User: My target is a bacterial SCP2 domain-containing protein: MASITHDLIEIAYKRFVEELPALEKLRLVARLELRGRGDVQVFRVSAPGPEISKGEPEDSRIEISVPRADFNDLADADLEHWHAAFEHGVVRVGGDPGVIRLLGGVIAKHEARTKLKKGR

My starting nanobody is: QVQLVESGGGLVQAGGSLRLSCVVSGSISRPYIMGWYRQAPGKQRELVAAIIGRTKERYVDSVKGRFTISKDNAKKTVYLQMNSLKPEDTADYFCNLTDLRDLDRSVWGQGTQVTVSS

Modelled complex:
């Protein structure tokens, strides 16, 4: 039986692919770090699939770090909530600069199409 | 406060069907895992079925193909449709909401008894 965390990662992946189908074509491998109280869990998440395994990946091109409670809230949320969490520093993204820029471009095009409103 | 009230249990012959209902009262402002558990006499409480997020369903192997979990958000109700019931399904059935931000925090109902006679 898969863990609840595994299920939440699958839900989040499915949400991202539904809104941003182009991301699955990039065939990315992500290092997902979930920061708990006193511990850190690390997962390898790869497209397509997803394929999910626990442990430190050696082949990831992007790194995503999120507090566990916030990840659990965001897993079934739309991209607007994820973007807000990134802008407020809750979701941290690192890794290959070229990959990060490419992802930023894909997300920016999506936001322009959806007329995402944000107060400044 | 969130409260859960189960109904729909009873006595049924093997091969029969029952539908359990769990009405959620109170305010739900954040995501929960909604599920059904059961506890037979002398046994530990076990998961039967759960809804994670909007659509992901989990079932214990022994009920796959026979039981279906569903929800009606307008009625704030979670259902368990139990078909092809067997005597080994006899148990107290409990509704549960588990807080996604803190998986150790959950709310339980009082339970509803299901008895399946052979």
């Amino acid at each position: 039986m898969a863990s609840i965390t595994h299920d939440l990662i699958e839900i989040a992946y499915k949400r991202f692919v539904e809104e941003l189908p182009a991301l699955e074509k990039l065939r990315l491998v992500a290092r997902l770090e979930l920061r708990g109280r006193g511990d850190v869990q690390v997962f390898r998440v790869s497209a397509p699939g997803p394929e999910i395994s626990k442990g430190e990946p050696e082949d990831s091109r992007i790194e995503i770090s999120v507090p566990r409670a916030d990840f659990n809230d965001l897993a079934d949320a739309d991209l607007e909530h994820w973007h807000a969490a990134f802008e407020h520093g809750v979701v941290r993204v690192g890794g290959d600069p070229g990959v990060i820029r490419l992802l930023g471009g894909v997300i920016a095009k999506h936001e322009a199409r959806t007329k995402l409103k944000k107060g400044r | 406060q969130v409260q859960l009230v189960e109904s729909g249990g009873g006595l049924v012959q093997a091969g029969g069907s029952l539908r359990l209902s769990c009405v959620v009262s109170g305010s739900i402002s954040r995501p929960y895992i909604m599920g059904w558990y059961r506890q037979a006499p002398g046994k530990q409480r076990e998961l039967v079925a759960a809804i994670i997020g909007r659509t992901k369903e989990r079932y214990v192997d022994s009920v796959k193909g026979r039981f279906t979990i569903s929800k009606d958000n307008a009625k704030k109700t979670v259902y368990l449709q139990m078909n092809s019931l067997k005597p080994e399904d006899t148990a107290d059935y409990f509704c549960n909401l588990t807080d996604l931000r803190d998986l150790d925090r959950s709310v339980w109902g009082q339970g509803t008894q299901v008895t399946v006679s052979s």

Which site are we discussing?

Advisor: A mostly helical surface spanning target residues Met1 to Glu18 and Ala69 to Asp76, plus Arg37. Numbering is sequential along each chain, with no antibody scheme. All structures and binding effects here are computed, and none has been tested experimentally.

User: The starting nanobody has no reliably modeled placement, so I have no contacts to go on. Is binding enhanced by I52K, in CDR2?

Advisor: No, predicted binding is diminished. The placement stays uncertain, leaving no contacts to explain why.

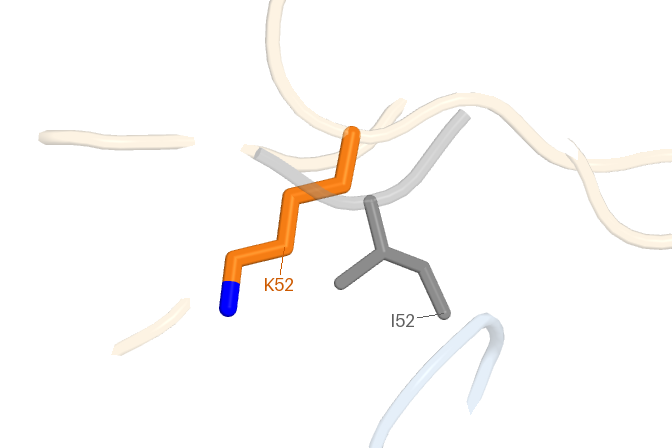
I52K, with the old binder overlaid on the new pose and no target residue near enough to draw; close-ups show old side chains gray, new ones orange and target residues blue. In every panel, a dashed line is a polar contact in that particular model; only those that persist from model to model count as bonds in the text.

User: Does R54H, also in CDR2, disrupt association?

Advisor: Yes, in the model. It gives up a positive charge, but with neither version docking convincingly, the cause is unclear.

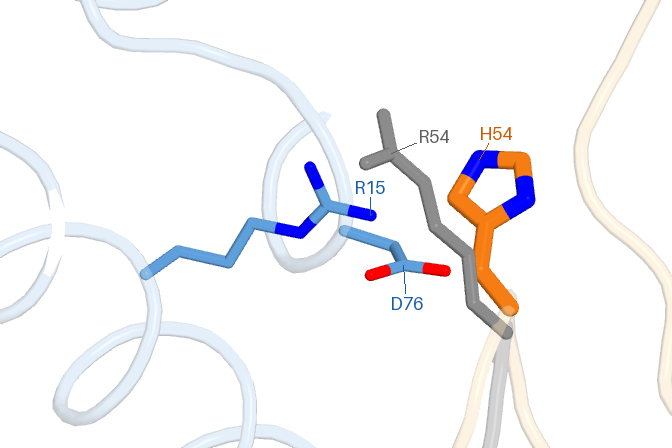
R54H with target Arg15 and Asp76.

User: Would ordering G53L, next door, give me a better binder?

Advisor: No, a worse one is predicted. Leucine adds bulk and restricts the backbone, and the complex remains unsettled.

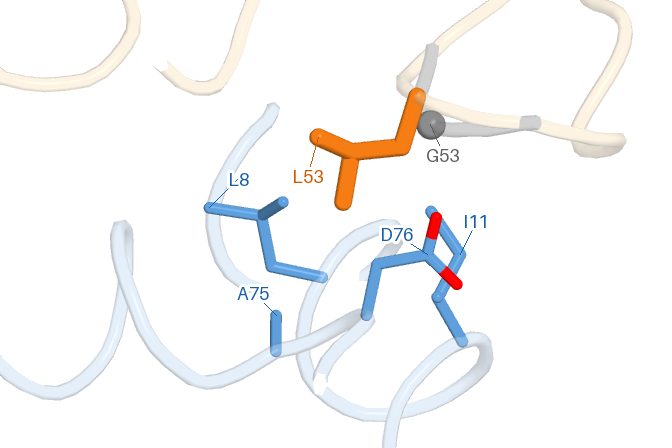
G53L with target Leu8, Ile11, Ala75 and Asp76.

User: Is binding enhanced by Y32N, in CDR1?

Advisor: No, computed binding is diminished. There is still no dependable pose to show what the aromatic ring contributes.

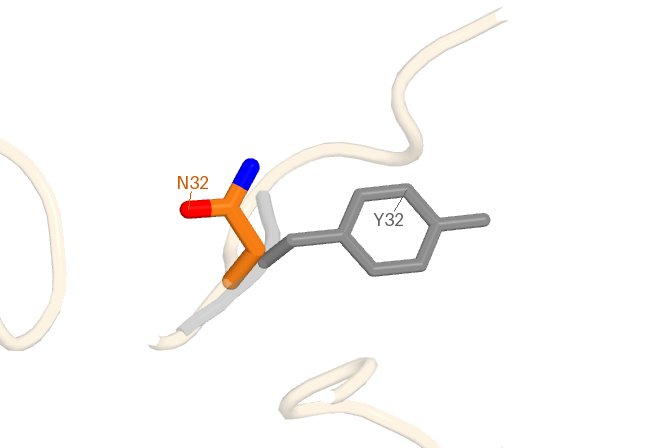
Y32N, with no target residue near enough to draw.

User: Does R58K, in CDR2, disrupt association?

Advisor: No, association is predicted to improve, and a credible pose emerges. Lys58 hydrogen-bonds to target Ser3 and forms a salt bridge with target Asp7. Arginine is positive too, so lysine's smaller tip may fit better. This mutant becomes the parent sequence.

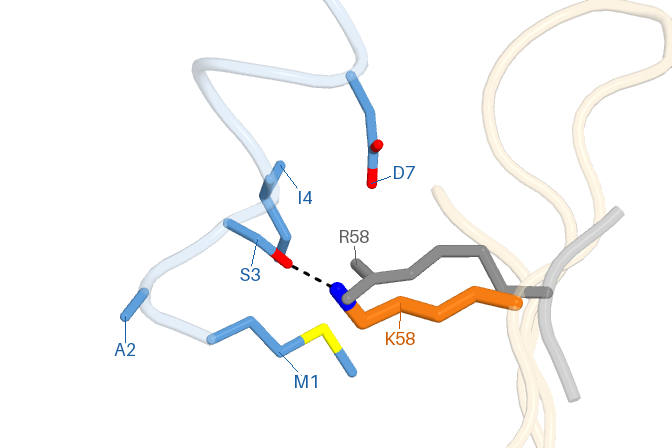
R58K with target Met1, Ala2, Ser3, Ile4 and Asp7.

User: In that parent, binder Arg54 lies against the target's like-charged Arg15 and holds its Asp76 by a salt bridge and a backbone hydrogen bond. Lys58 has the contacts you just described. Would R54G with K58S give me a better binder?

Advisor: No, a far worse one is expected, with no stable placement. Both substitutions remove salt bridges, so their effects can't be separated.

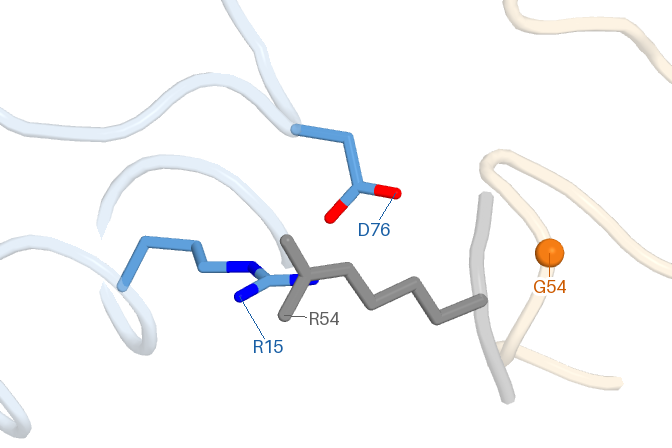
R54G with target Arg15 and Asp76.

User: Pro31 in CDR1 grazes target Asp73. Arg101 in CDR3 rests against target Ala69 and Asp73, hydrogen-bonds to the Ala69 backbone, and bridges to Asp70 and Asp73. Is binding enhanced by P31H plus R101Y?

Advisor: No, predicted binding is greatly diminished and the docking becomes unreliable. Losing a positive charge beside the aspartates is a plausible cause, though His31 could contribute.

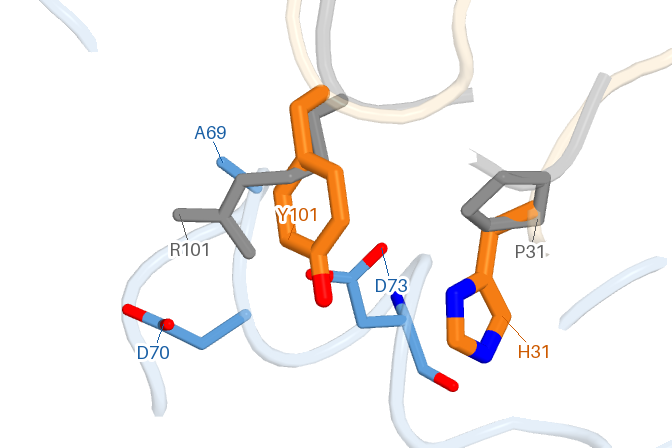
R101Y and P31H, overlaid on the earlier pose, with target Ala69, Asp70 and Asp73.

User: Leu103 in CDR3 sits against target Ile4. Does L103V disrupt association?

Advisor: Yes, severely in the model, which no longer settles on a pose. Valine is also hydrophobic but may be too short to reach Ile4.

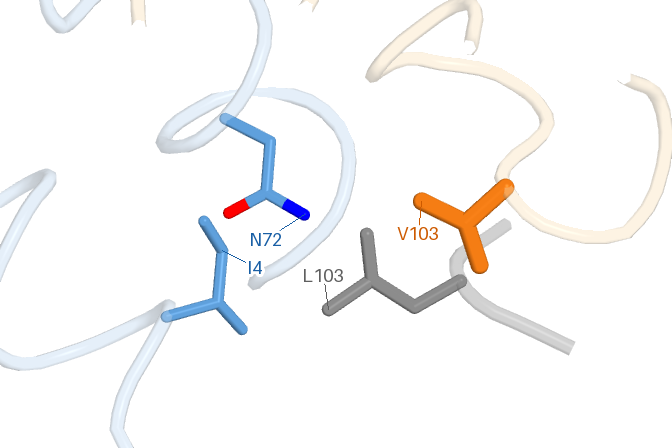
L103V with target Ile4 and Asn72.

User: Binder Ile52 now nestles against target Asp7, Leu8 and Ile11. Would I52M give me a better binder?

Advisor: No, the prediction is far worse, and the placement turns doubtful. Flexible methionine may supply a less well-defined packing surface.

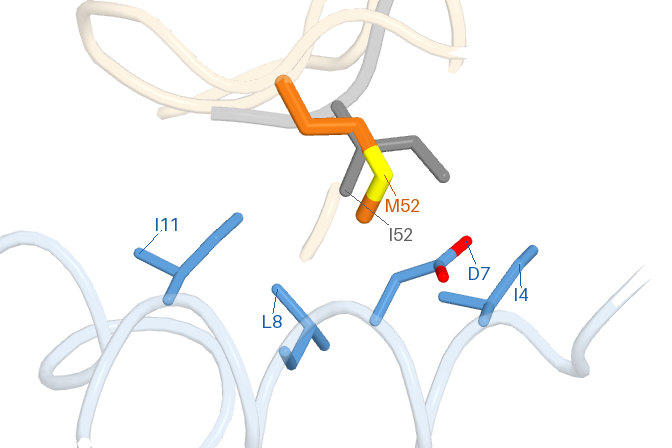
I52M with target Ile4, Asp7, Leu8 and Ile11.

User: Is binding enhanced by I52Y, at that same spot?

Advisor: No, predicted binding is essentially unaltered. Tyr52 keeps isoleucine's partners and adds a hydrogen bond to target Asp7. However, binder Lys56 loses its packing and salt bridge with Asp7, and binder Ile33 leaves target Ile4. Gains and losses may cancel, and the parent keeps Ile52.

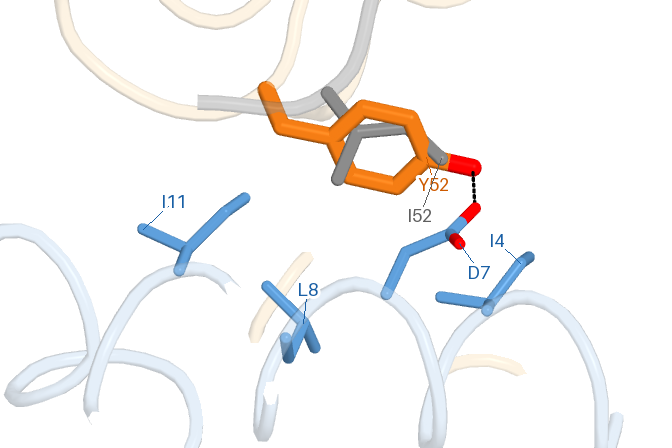
I52Y with target Ile4, Asp7, Leu8 and Ile11.

User: Back to binder Arg101, which engages target Ala69, Asp70 and Asp73. Does R101I alone disrupt association?

Advisor: Yes, the computed association is badly disrupted, with no trustworthy pose. Isoleucine's side chain can form neither salt bridges nor hydrogen bonds, which probably matters on this acidic patch.

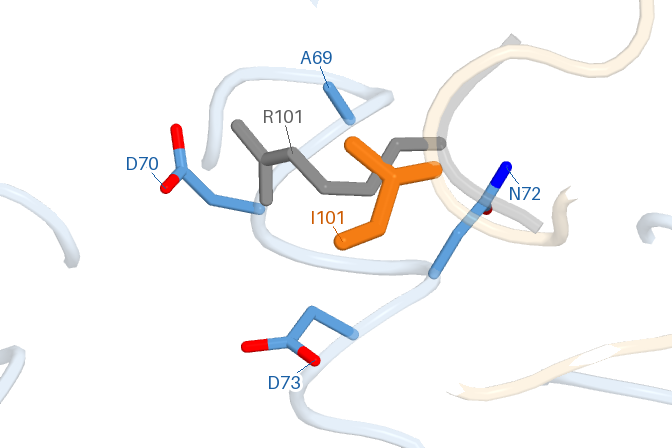
R101I with target Ala69, Asp70, Asn72 and Asp73.

User: Would R101K, facing those same residues, give me a better binder?

Advisor: No, a worse one is predicted, though the drop is smaller than with isoleucine. The pose is again uncertain. Charge probably helps, but arginine's broad guanidinium group may be needed to hold several partners together.

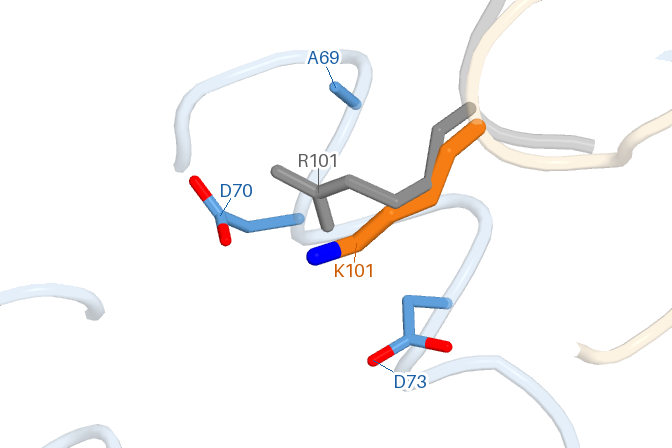
R101K with target Ala69, Asp70 and Asp73.

User: Binder Lys58 bonds with target Ser3 and Asp7. Is binding enhanced by K58F?

Advisor: No, modeled binding is diminished and the placement is unclear. A phenyl ring cannot replace those polar bonds, the likely reason.

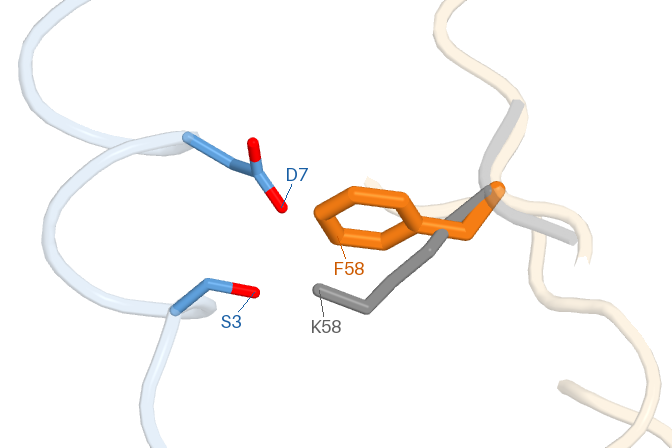
K58F, overlaid on the earlier pose, with target Ser3 and Asp7.

User: Binder Pro31 only brushes target Asp73. Does P31R disrupt association?

Advisor: No, association is predicted to be strongly promoted. Arg31 forms a salt bridge with Asp73 and hydrogen-bonds to its backbone, while framework Val60 gains contact with target Met1. A long, positive side chain seems to exploit an acidic surface that proline hardly reaches. This is the new parent sequence.

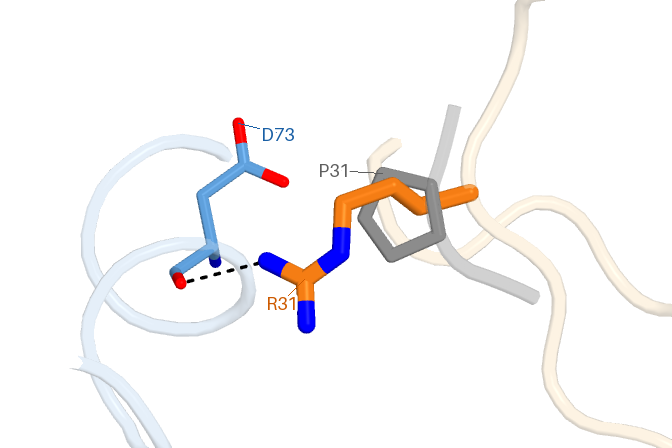
P31R with target Asp73.

User: Ile33 in CDR1 leans on target Ile4. Would I33L give me a better binder?

Advisor: No, a far worse one is expected. Leu33 still meets Ile4, but binder Arg31 loses its Asp73 salt bridge, Val60 leaves target Met1, and Leu100 leaves target Leu8. The altered branching may shift how the whole nanobody sits.

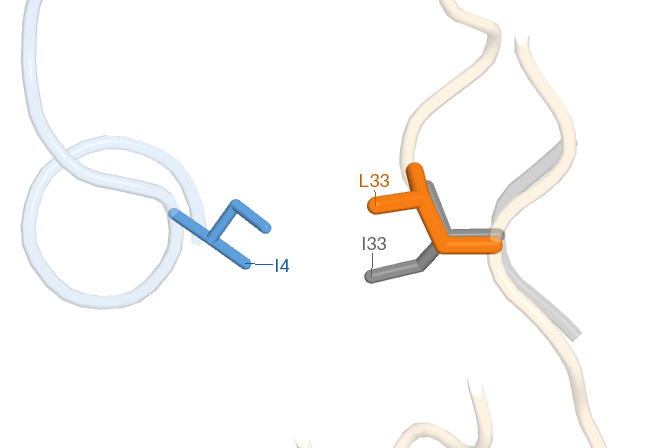
I33L with target Ile4.

User: Binder Gly53 makes glancing contact with target Ile11 and Asp76. Is binding enhanced by G53P?

Advisor: No, predicted binding is diminished. Pro53 only skims Asp76, binder Ile52 loses target Ile11, and binder Arg54 loses its backbone hydrogen bond to Asp76, though it also escapes target Arg15. Proline may reshape the loop unfavorably in this sequence, so the parent keeps Gly53.

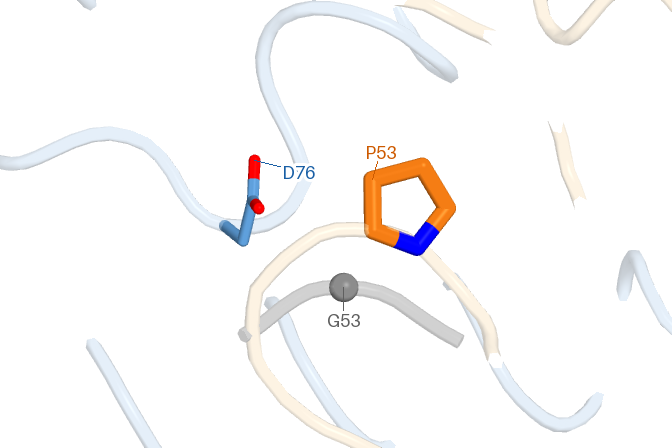
G53P with target Asp76.

User: Asp99 in CDR3 has no lasting contact with the target. Does D99P disrupt association?

Advisor: Yes, according to the prediction. Pro99 has no lasting contact either, so the interface offers no explanation. Proline might distort the loop carrying Leu100 and Arg101.

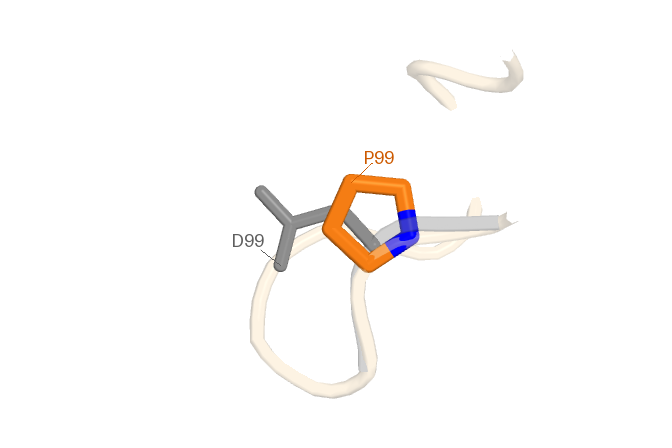
D99P, with no target residue near enough to draw.

User: In the current parent, Lys58 touches target Met1, hydrogen-bonds to the Ala2 backbone and pairs with Asp7. Would K58W give me a better binder?

Advisor: No, a far worse one is predicted, without a believable pose. Like phenylalanine, tryptophan is bulky and uncharged where a slender cation appears to fit.

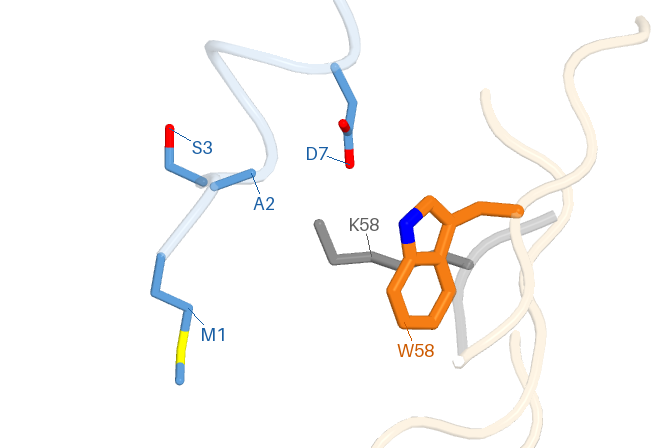
K58W with target Met1, Ala2, Ser3 and Asp7.

User: Binder Gly53 still grazes target Ile11 and Asp76, and Thr55 in CDR2 has no consistent target contact. Is binding enhanced by G53P with T55D?

Advisor: Yes, predicted binding is greatly enhanced, and both are kept. Pro53 now presses against target Leu8 and Asp76, while Asp55 makes no persistent contact. Binder Arg54 trades its salt bridge and backbone hydrogen bond with Asp76 for a bridge to target Glu18 and packing against Ile11. Binder Arg31 picks up a bridge to Asp76, and Ile52 releases Leu8.

Since G53P alone fares worse, Asp55 makes the difference alongside proline, perhaps by influencing the loop's shape. Without a T55D-only mutant, it is unknown whether proline is needed.

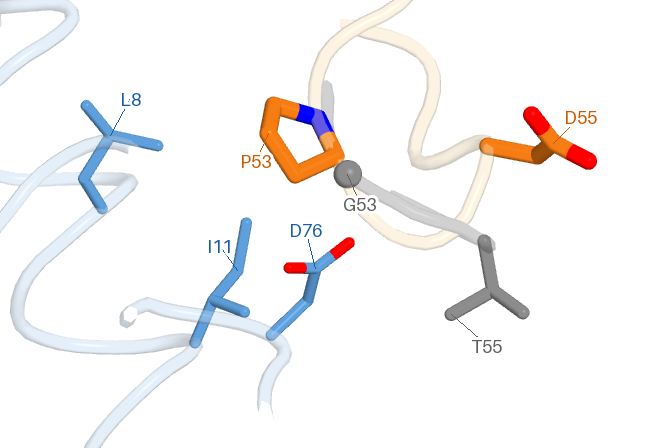
G53P and T55D with target Leu8, Ile11 and Asp76.

User: Which design is best overall?

Advisor: The one carrying R58K, P31R, G53P and T55D: QVQLVESGGGLVQAGGSLRLSCVVSGSISRRYIMGWYRQAPGKQRELVAAIIPRDKEKYVDSVKGRFTISKDNAKKTVYLQMNSLKPEDTADYFCNLTDLRDLDRSVWGQGTQVTVSS

It is predicted to bind far better than the start, with a confidently modeled interface.

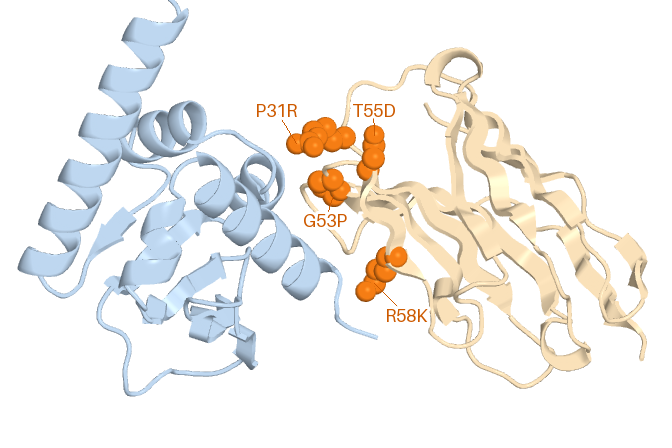
The whole final complex, with the target pale blue, the binder pale orange and side chains that differ from the start as orange spheres.

User: What does this target want from a binder?

Advisor: The predictions favor positive side chains on its acidic residues. Binder Arg101 engages target Asp70 and Asp73, Arg31 holds Asp76 and the Asp73 backbone, Lys58 meets Asp7, and Arg54 reaches Glu18 despite nearby Arg15. Identity matters beyond charge, with lysine preferred at 58 and arginine at 101.

They also favor closely fitted hydrophobic contacts: binder Ile33 and Leu103 on target Ile4, Ile52 on Ile11, Pro53 and Leu100 on Leu8, and framework Leu47 and Val60 on Met1. Tyrosine is tolerated at 52, and Pro53 is favored when accompanied by Asp55.

They argue against aromatics at 58, uncharged residues at 101, proline at 99, and even the conservative-looking I33L, I52M and L103V.